# Varying a Minibinder Against a Dehydrogenase

The target was a dehydrogenase.

Target sequence: MADATLDHQLGLLAHLRSILVALGEAEQVPEESHALFMERFDELVELLPQDPIESQYLGQDILCQVIQRYPQIAHLVPRDLLWFFAGDCLHFMPDDEIELYQALEERRYDAEQNEEPFDWKQEKQLLSMSTQGSKH

Starting binder sequence: PSERFMKFLLELMNRVKKNGKGREAFRRVRDLIKAGASEEEIMRVIESDPDLRELAEEVLARMEKAAQ

Folding the sequences together gives this model.
Amino acid sequence: MADATLDHQLGLLAHLRSILVALGEAEQVPEESHALFMERFDELVELLPQDPIESQYLGQDILCQVIQRYPQIAHLVPRDLLWFFAGDCLHFMPDDEIELYQALEERRYDAEQNEEPFDWKQEKQLLSMSTQGSKH
Amino acid sequence: PSERFMKFLLELMNRVKKNGKGREAFRRVRDLIKAGASEEEIMRVIESDPDLRELAEEVLARMEKAAQ
């Protein structure tokens, strides 16, 4: 099952998970509450391919909690994840970043309608070039 | 629900989560989906909420334009 958006988000969640594991191993967080949080995180990863609607609500909560619980790694939370889950996550995104992602979302929608592949990294680079161009 | 209707619902959810409007009404849509409700029943809930209806109209217009 080739879902490029899902695969992209799962890869980012795996990266974030590795950061959270490192925090636990470095004993920078209370062990018991961190273990409970990691169980919730793993529930999200499991649910995401199974229930695209329910996982959005869980993901919003989990990402906001990462930023609130672990402010020292808040800057490491992938921006694509904040946009993907959205909701209260958007509080952590400045307006110009939201505008970039809104344009990116339009390109994603068009690509899916035309059954064309969509590469988040490549498309973000293209949009950044377009907004920085000399056009009027 | 048909494949096209599920696509509509997922894009509607995508707008709700990014806009914030219609969140409570979409939770009712979520509950109806879980209950196996018909497309008609789901649309009645969507149309009953002004914010969700407005977003749904935008999604449907976009899907119609893409089909051309």
């Amino acid at each position: 099952m080739a879902d490029a958006t899902l695969d992209h988000q799962l890869g980012l969640l795996a990266h974030l998970r590795s950061i959270l594991v490192a925090l636990g191993e470095a004993e920078q967080v209370p062990e018991e509450s961190h273990a409970l949080f990691m169980e919730r995180f793993d529930e999200l990863v499991e649910l995401l391919p199974q229930d695209p609607i329910e996982s959005q609500y869980l993901g919003q909560d989990i990402l906001c909690q990462v930023i609130q619980r672990y402010p020292q790694i808040a800057h490491l939370v992938p921006r694509d994840l904040l946009w993907f889950f959205a909701g209260d996550c958007l509080h952590f995104m400045p307006d110009d970043e939201i505008e970039l992602y809104q344009a990116l979302e339009e390109r994603r929608y068009d690509a899916e309608q035309n059954e064309e592949p969509f590469d988040w990294k490549q498309e973000k680079q293209l949009l950044s070039m377009s907004t920085q161009g000399s056009k009027h | 629900p048909s494949e096209r209707f599920m696509k509509f619902l997922l894009e509607l959810m995508n707008r709700v989560k990014k806009n914030g409007k219609g969140r409570e009404a979409f939770r009712r849509v979520r509950d109806l989906i879980k209950a196996g409700a018909s497309e008609e029943e789901i649309m009645r809930v969507i149309e009953s909420d002004p914010d969700l209806r407005e977003l749904a109209e935008e999604v449907l217009a976009r899907m119609e334009k893409a089909a051309q």

All structures and binding changes described here were predicted by computation, and none was measured.

## Variant 1: R30->F

Against the starting design, the first incumbent, R30->F was predicted to bind more weakly. R30, on binder helix 2, had rested against target I53, E54 and Y57 and formed a salt bridge with E54. The variant could not be placed reliably on the target, but phenylalanine has no charge, so loss of that bridge was a plausible cause.

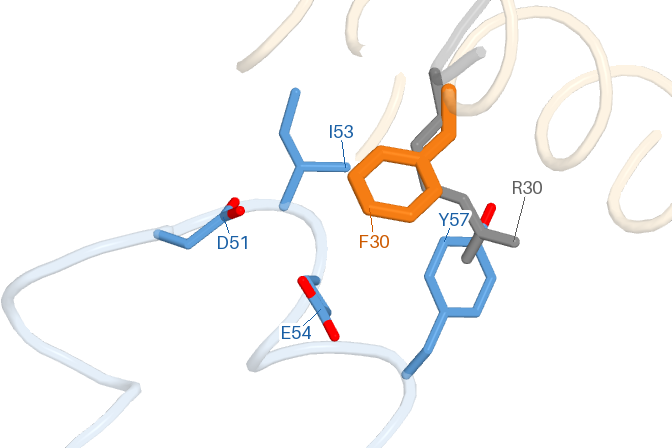
Binder mutation R30->F, with the old side chain in gray, the new one in orange, and target D51, I53, E54 and Y57 in blue. In every panel, a dashed line is a polar contact in that particular model; the text goes by what most predictions agree on, which may be fewer bonds.

## Variant 2: M63->A

M63->A likely left complex formation about the same, according to the model. Methionine at this position on binder helix 4 only grazed target Y109, as did alanine. The longer side chain apparently added little to the interface, and the incumbent stayed.

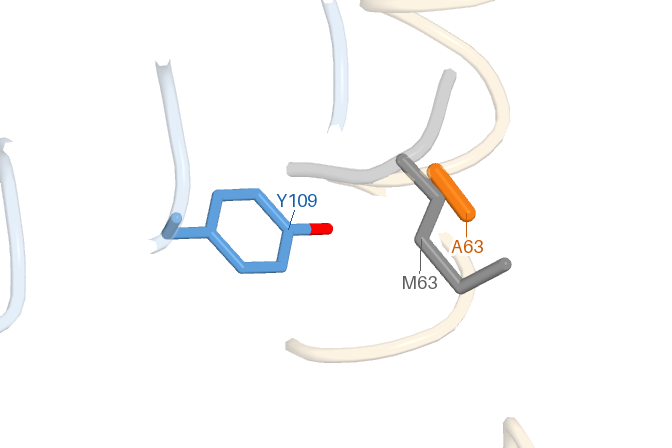
Binder mutation M63->A beside target Y109.

## Variant 3: F26->Q

Once F26->Q was introduced, the design became a far weaker binder in the prediction. F26, on binder helix 2, had only brushed target I53 and Y57, and the variant had no dependable bound structure. Such light contact did not explain so large a loss. The aromatic ring may have supported the binder's own fold in a way that polar glutamine could not.

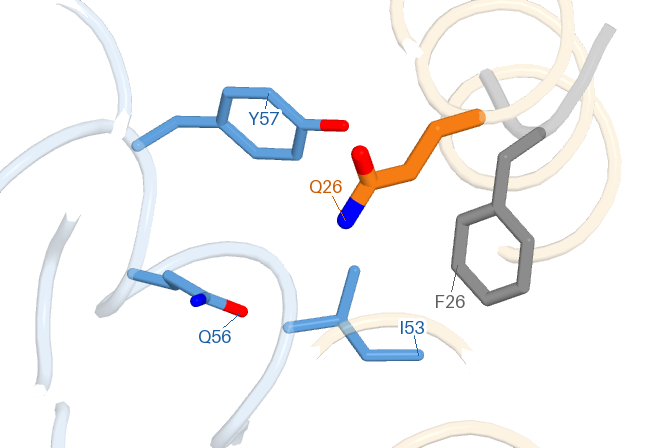
Binder mutation F26->Q with target I53, Q56 and Y57.

## Variant 4: N14->H

With N14->H, the binder's modelled hold on the target loosened greatly. N14, on binder helix 1, had formed a hydrogen bond with target E105. Histidine can also form hydrogen bonds, but its ring may have been too bulky for the site. This remained an inference, because the variant's placement was uncertain.

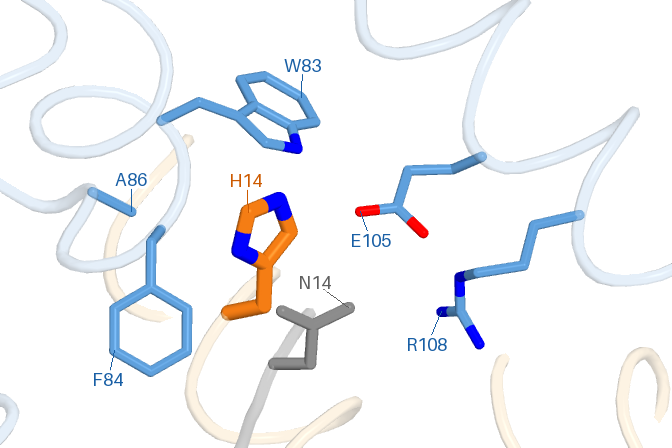
Binder mutation N14->H with target W83, F84, A86, E105 and R108.

## Variant 5: K18->G

When the binder carried K18->G, its predicted affinity fell. K18, on binder helix 1, had laid its hydrocarbon stem against target W83 and A86 and paired its charge with E105. Glycine made only marginal contact with target W83, L90 and Q102, and it also tends to destabilize helices.

The effects spread. Binder K17 gained contact with target W83 but lost its hydrogen bonds to Q56 and the G87 backbone, while binder K34 stopped packing against target E54.

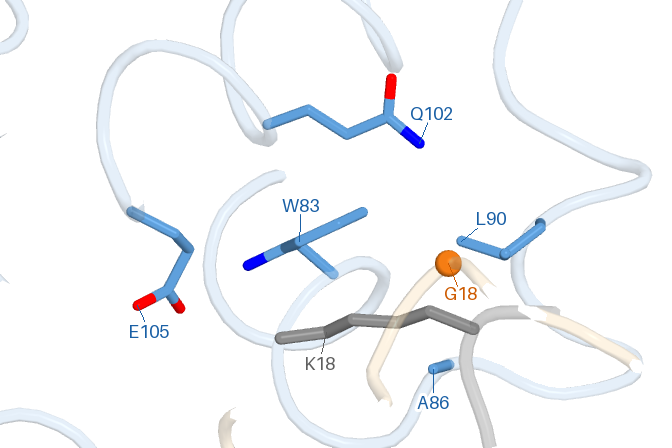
Binder mutation K18->G with target W83, A86, L90, Q102 and E105.

## Variant 6: E11->G + K34->S

The E11->G + K34->S variant was expected to bind far more weakly than the incumbent. E11, on binder helix 1, had formed a salt bridge with target R108 and leaned on Y109, although it lay near the like charges of E105 and E112. K34, on binder helix 2, had packed against target E54 and paired with its charge.

No reliable complex emerged. Neither replacement could form a salt bridge, and glycine may have weakened the helix, but the loss could not be assigned to either mutation alone.

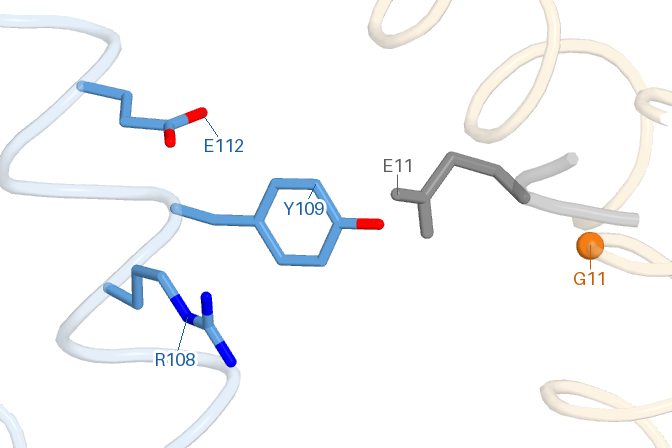
Binder mutation E11->G with target R108, Y109 and E112.

## Variant 7: L10->E

Set against the incumbent, L10->E gave much weaker computed binding. L10, on binder helix 1, had covered the nonpolar side chains of target P52 and I53. The model found no convincing arrangement for the variant. Glutamate probably suited this patch poorly, since burying a charge without a partner is costly.

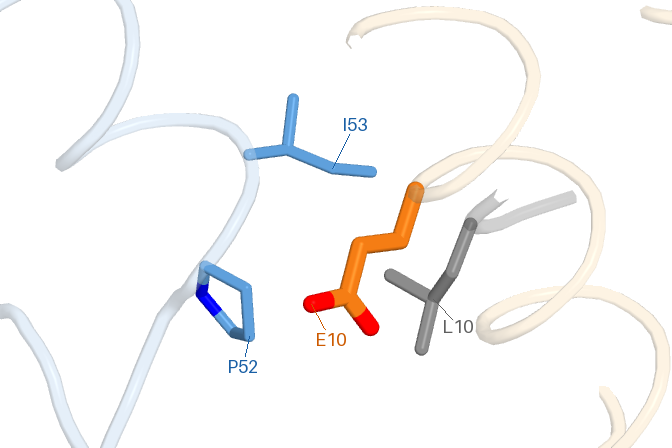
Binder mutation L10->E beside target P52 and I53.

## Variant 8: R27->D

R27->D was predicted to favor complex formation, and this variant became the incumbent. Arginine at this position on binder helix 2 had lain against target Y57, whereas aspartate formed a hydrogen bond with it. A short carboxylate is a good acceptor for a tyrosine hydroxyl. That gain apparently outweighed the loss of binder R30's contact with target I53 and of binder K34's salt bridge with target E54.

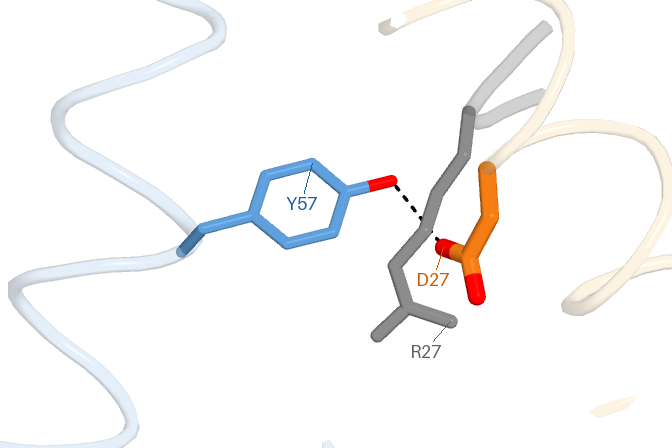
Binder mutation R27->D beside target Y57.

## Variant 9: M13->A + R23->K

Once M13->A + R23->K was introduced, the design became a weaker binder in the model. M13, on binder helix 1, had nestled against target I53 and Q56, while R23, on binder helix 2, had just reached target D88. Neither replacement kept a lasting contact.

Binder K17 settled against target Q56 and F85, and binder F26 against target I53, but binder R30 stopped packing against target E54. Removing methionine's bulk seemed the likelier cause, although the mutations were not tested separately.

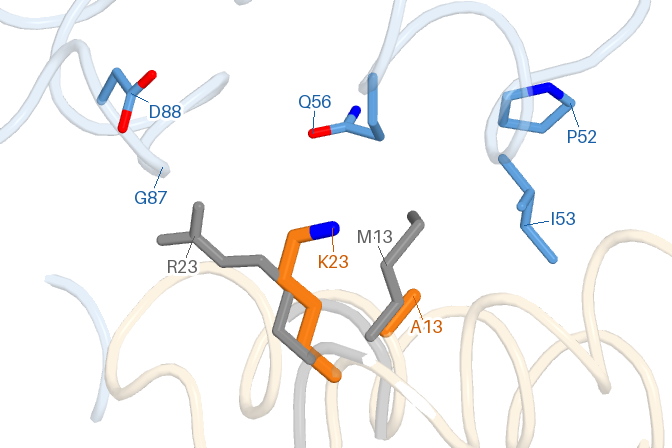
Binder mutations M13->A + R23->K with target P52, I53, Q56, G87 and D88.

## Variant 10: K17->N + A25->G

With K17->N + A25->G, the predicted hold on the target tightened, and both mutations joined R27->D in the incumbent. K17, on binder helix 1, had touched target A86 and hydrogen-bonded to Q56 and the F84 backbone. Asparagine bonded to target Q60 instead and preserved the backbone-to-backbone hydrogen bond with G87. Position 25, on binder helix 2, had no persistent target contact before or after.

Binder R23 also gained a hydrogen bond to target Q60, and binder F26 came to rest on target Y57. The smaller residues may have let helix 2 seat better, but neither mutation could be credited alone.

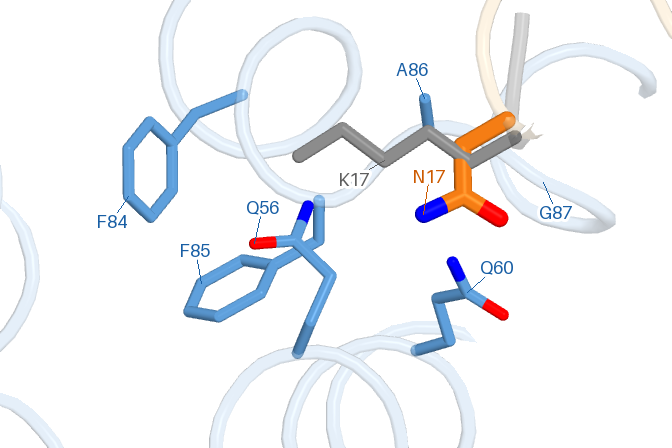
Binder mutation K17->N with target Q56, Q60, F84, F85, A86 and G87.

## Variant 11: N17->D

When the binder carried N17->D, its computed affinity dropped. Aspartate retained the hydrogen bonds to target Q60 and the G87 backbone and also bonded to Q56, so the contacts did not explain the result. One possibility was that stripping water from a charged group cost more than these neutral partners repaid.

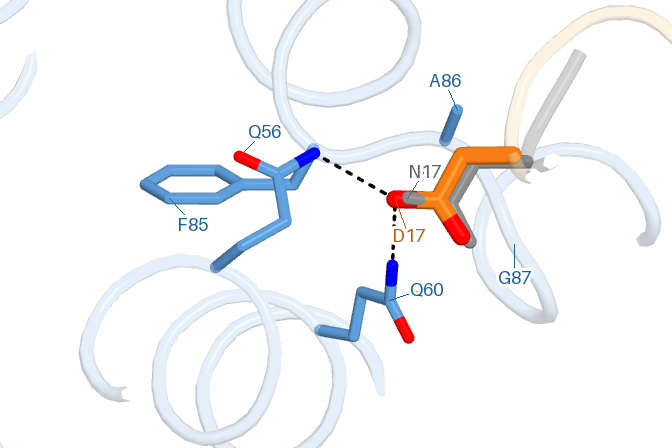
Binder mutation N17->D with target Q56, Q60, F85, A86 and G87.

## Variant 12: K18->M

Compared with the incumbent, the K18->M variant was expected to bind far more weakly. Methionine lay against target W83 and E105 but lacked lysine's salt bridge to E105 and its contact with A86. Binder N17 also lost its backbone bond to target G87, and binder F26 its packing against target Y57. Together with the glycine variant, this suggested that the position needed a positive charge as well as length.

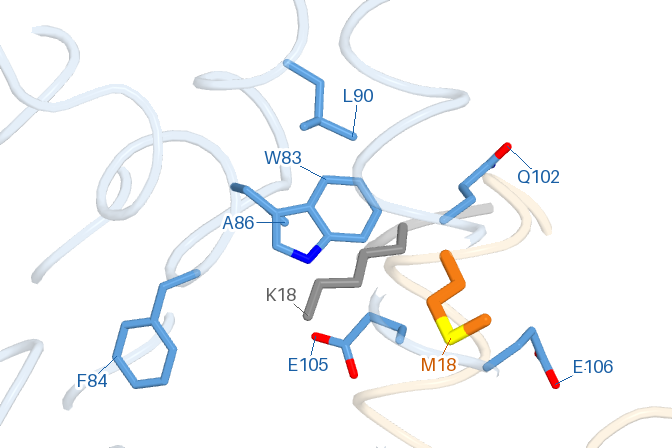
Binder mutation K18->M with target residues including W83, A86 and E105.

## Variant 13: L10->F + A66->E

L10->F + A66->E was roughly equivalent to the incumbent in predicted binding, and neither mutation was kept. Phenylalanine maintained leucine's contact with target P52 but not with I53. On binder helix 4, A66 had scarcely met target Q113, whereas glutamate lay against target Y109 and hydrogen-bonded to it. A loss and a gain may have cancelled, or both mutations may have mattered little.

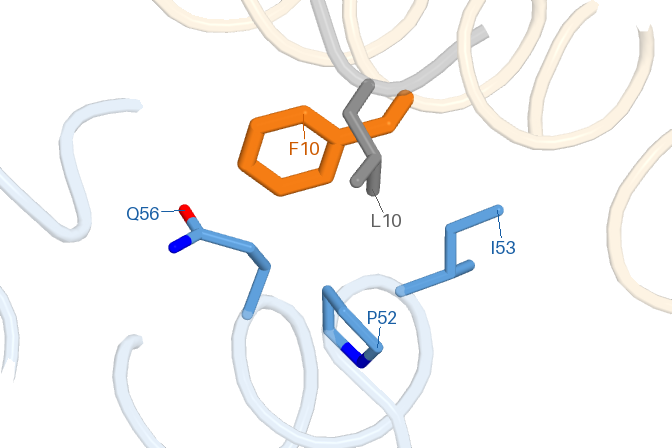
Binder mutation L10->F with target P52, I53 and Q56.

## Variant 14: N14->D

N14->D likely favored complex formation, by the model's estimate, and it was carried forward. Asparagine's hydrogen bond to target E105 disappeared and aspartate found no stable partner on the target, so direct contacts did not account for the gain. Longer-range attraction to target R108 was conceivable, although acidic E105 was also close. Unlike histidine, aspartate preserved the small size of the original residue.

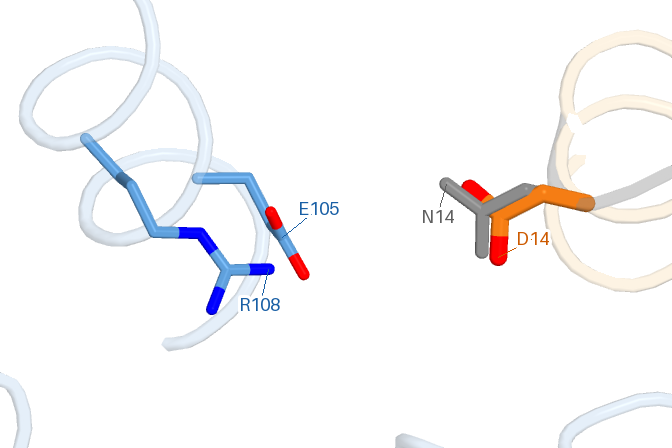
Binder mutation N14->D with target E105 and R108.

## Variant 15: N17->Y

Once N17->Y was introduced, the design was predicted to be a weaker binder. Tyrosine kept asparagine's contacts with target A86 and G87, including the backbone bond. It also hydrogen-bonded to target Y57 and pressed against Q56 and Q60, but the hydrogen bond to Q60 was gone.

Binder R23 gave up target Y57 and Q60 for a salt bridge with D88. The large ring may have disrupted the polar network around target Q60, a cost that its added contacts did not recover.

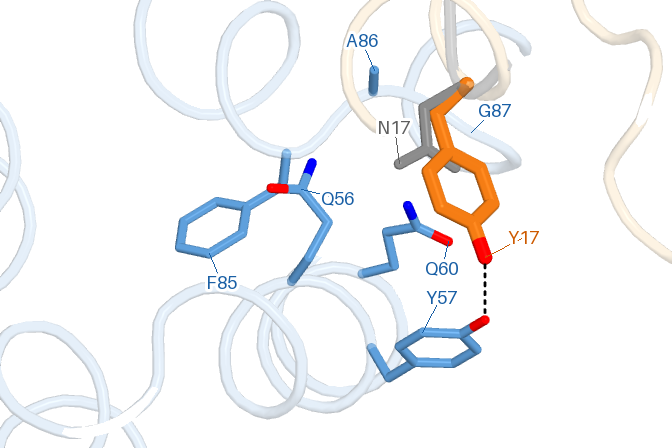
Binder mutation N17->Y with target Q56, Y57, Q60, F85, A86 and G87.

## Variant 16: R30->I

With R30->I, the binder's computed hold loosened sharply. Isoleucine still touched target Y57 and now reached I53, but the salt bridge with E54 was lost. Target Y57 also lost its packing with binder F26 and its hydrogen bond with binder D27, and binder N17 no longer packed against target G87. As with phenylalanine, a nonpolar side chain seemed unable to replace arginine's charge and reach.

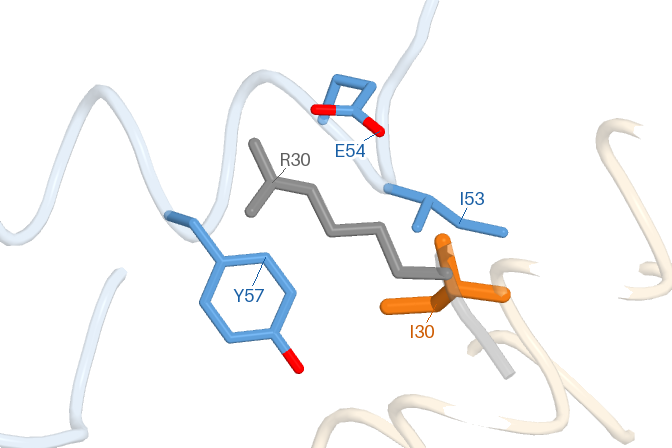
Binder mutation R30->I with target I53, E54 and Y57.

## Variant 17: L10->K

When the binder carried L10->K, its predicted affinity declined, and the incumbent stayed. Lysine kept leucine's contact with target P52, probably through its hydrocarbon stem, but lost I53. Charges of both signs had now fared poorly here, consistent with a patch that preferred a nonpolar partner.

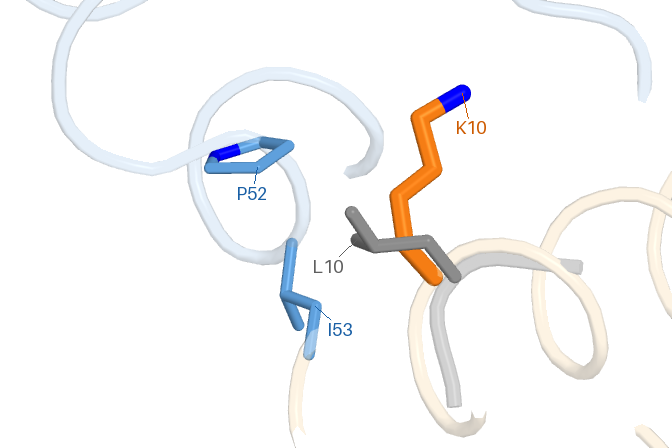
Binder mutation L10->K beside target P52 and I53.

## The final design

The best design was variant 14, which carried N14->D + K17->N + A25->G + R27->D. It was predicted to bind far better than the starting design, and its interface was modelled with confidence.

Final binder sequence: PSERFMKFLLELMDRVNKNGKGREGFDRVRDLIKAGASEEEIMRVIESDPDLRELAEEVLARMEKAAQ

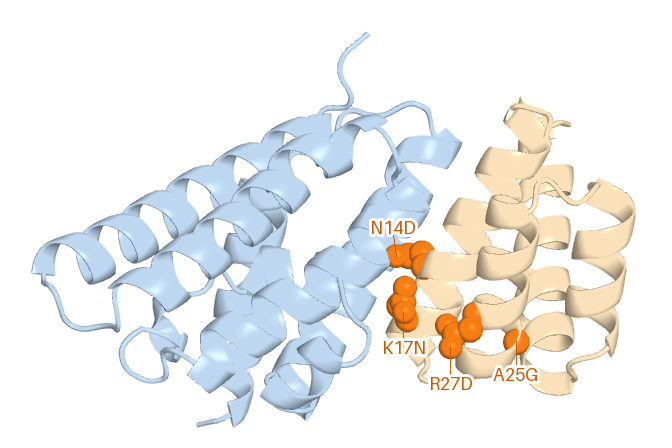
The whole final complex, with the target in pale blue, the binder in pale orange and the side chains that differ from the start as orange spheres.

## What this target wants from a binder

On binder helix 1, the predictions favored nonpolar side chains at positions 10 and 13, with leucine against target P52 and I53 and, less certainly, methionine against I53 and Q56. Binder position 17 did best with a small neutral amide bonded to target Q60, though this was introduced together with glycine at 25. Binder position 18 called for lysine, spanning target W83 and A86 to pair with E105. Aspartate was preferred at binder position 14, for reasons that remained unclear.

On binder helix 2, the predictions favored surrounding target Y57 with R23, an aromatic ring at 26, a short hydrogen-bond acceptor at 27 and arginine at 30, which also paired with target E54. The variants involving binder helix 4 made little difference.

The changes to avoid in the binder, by these predictions, were a charge at 10, histidine at 14, an acid or a large ring at 17, glutamine at 26, loss of the positive charge at 18 or 30, and removal of E11 and K34 together.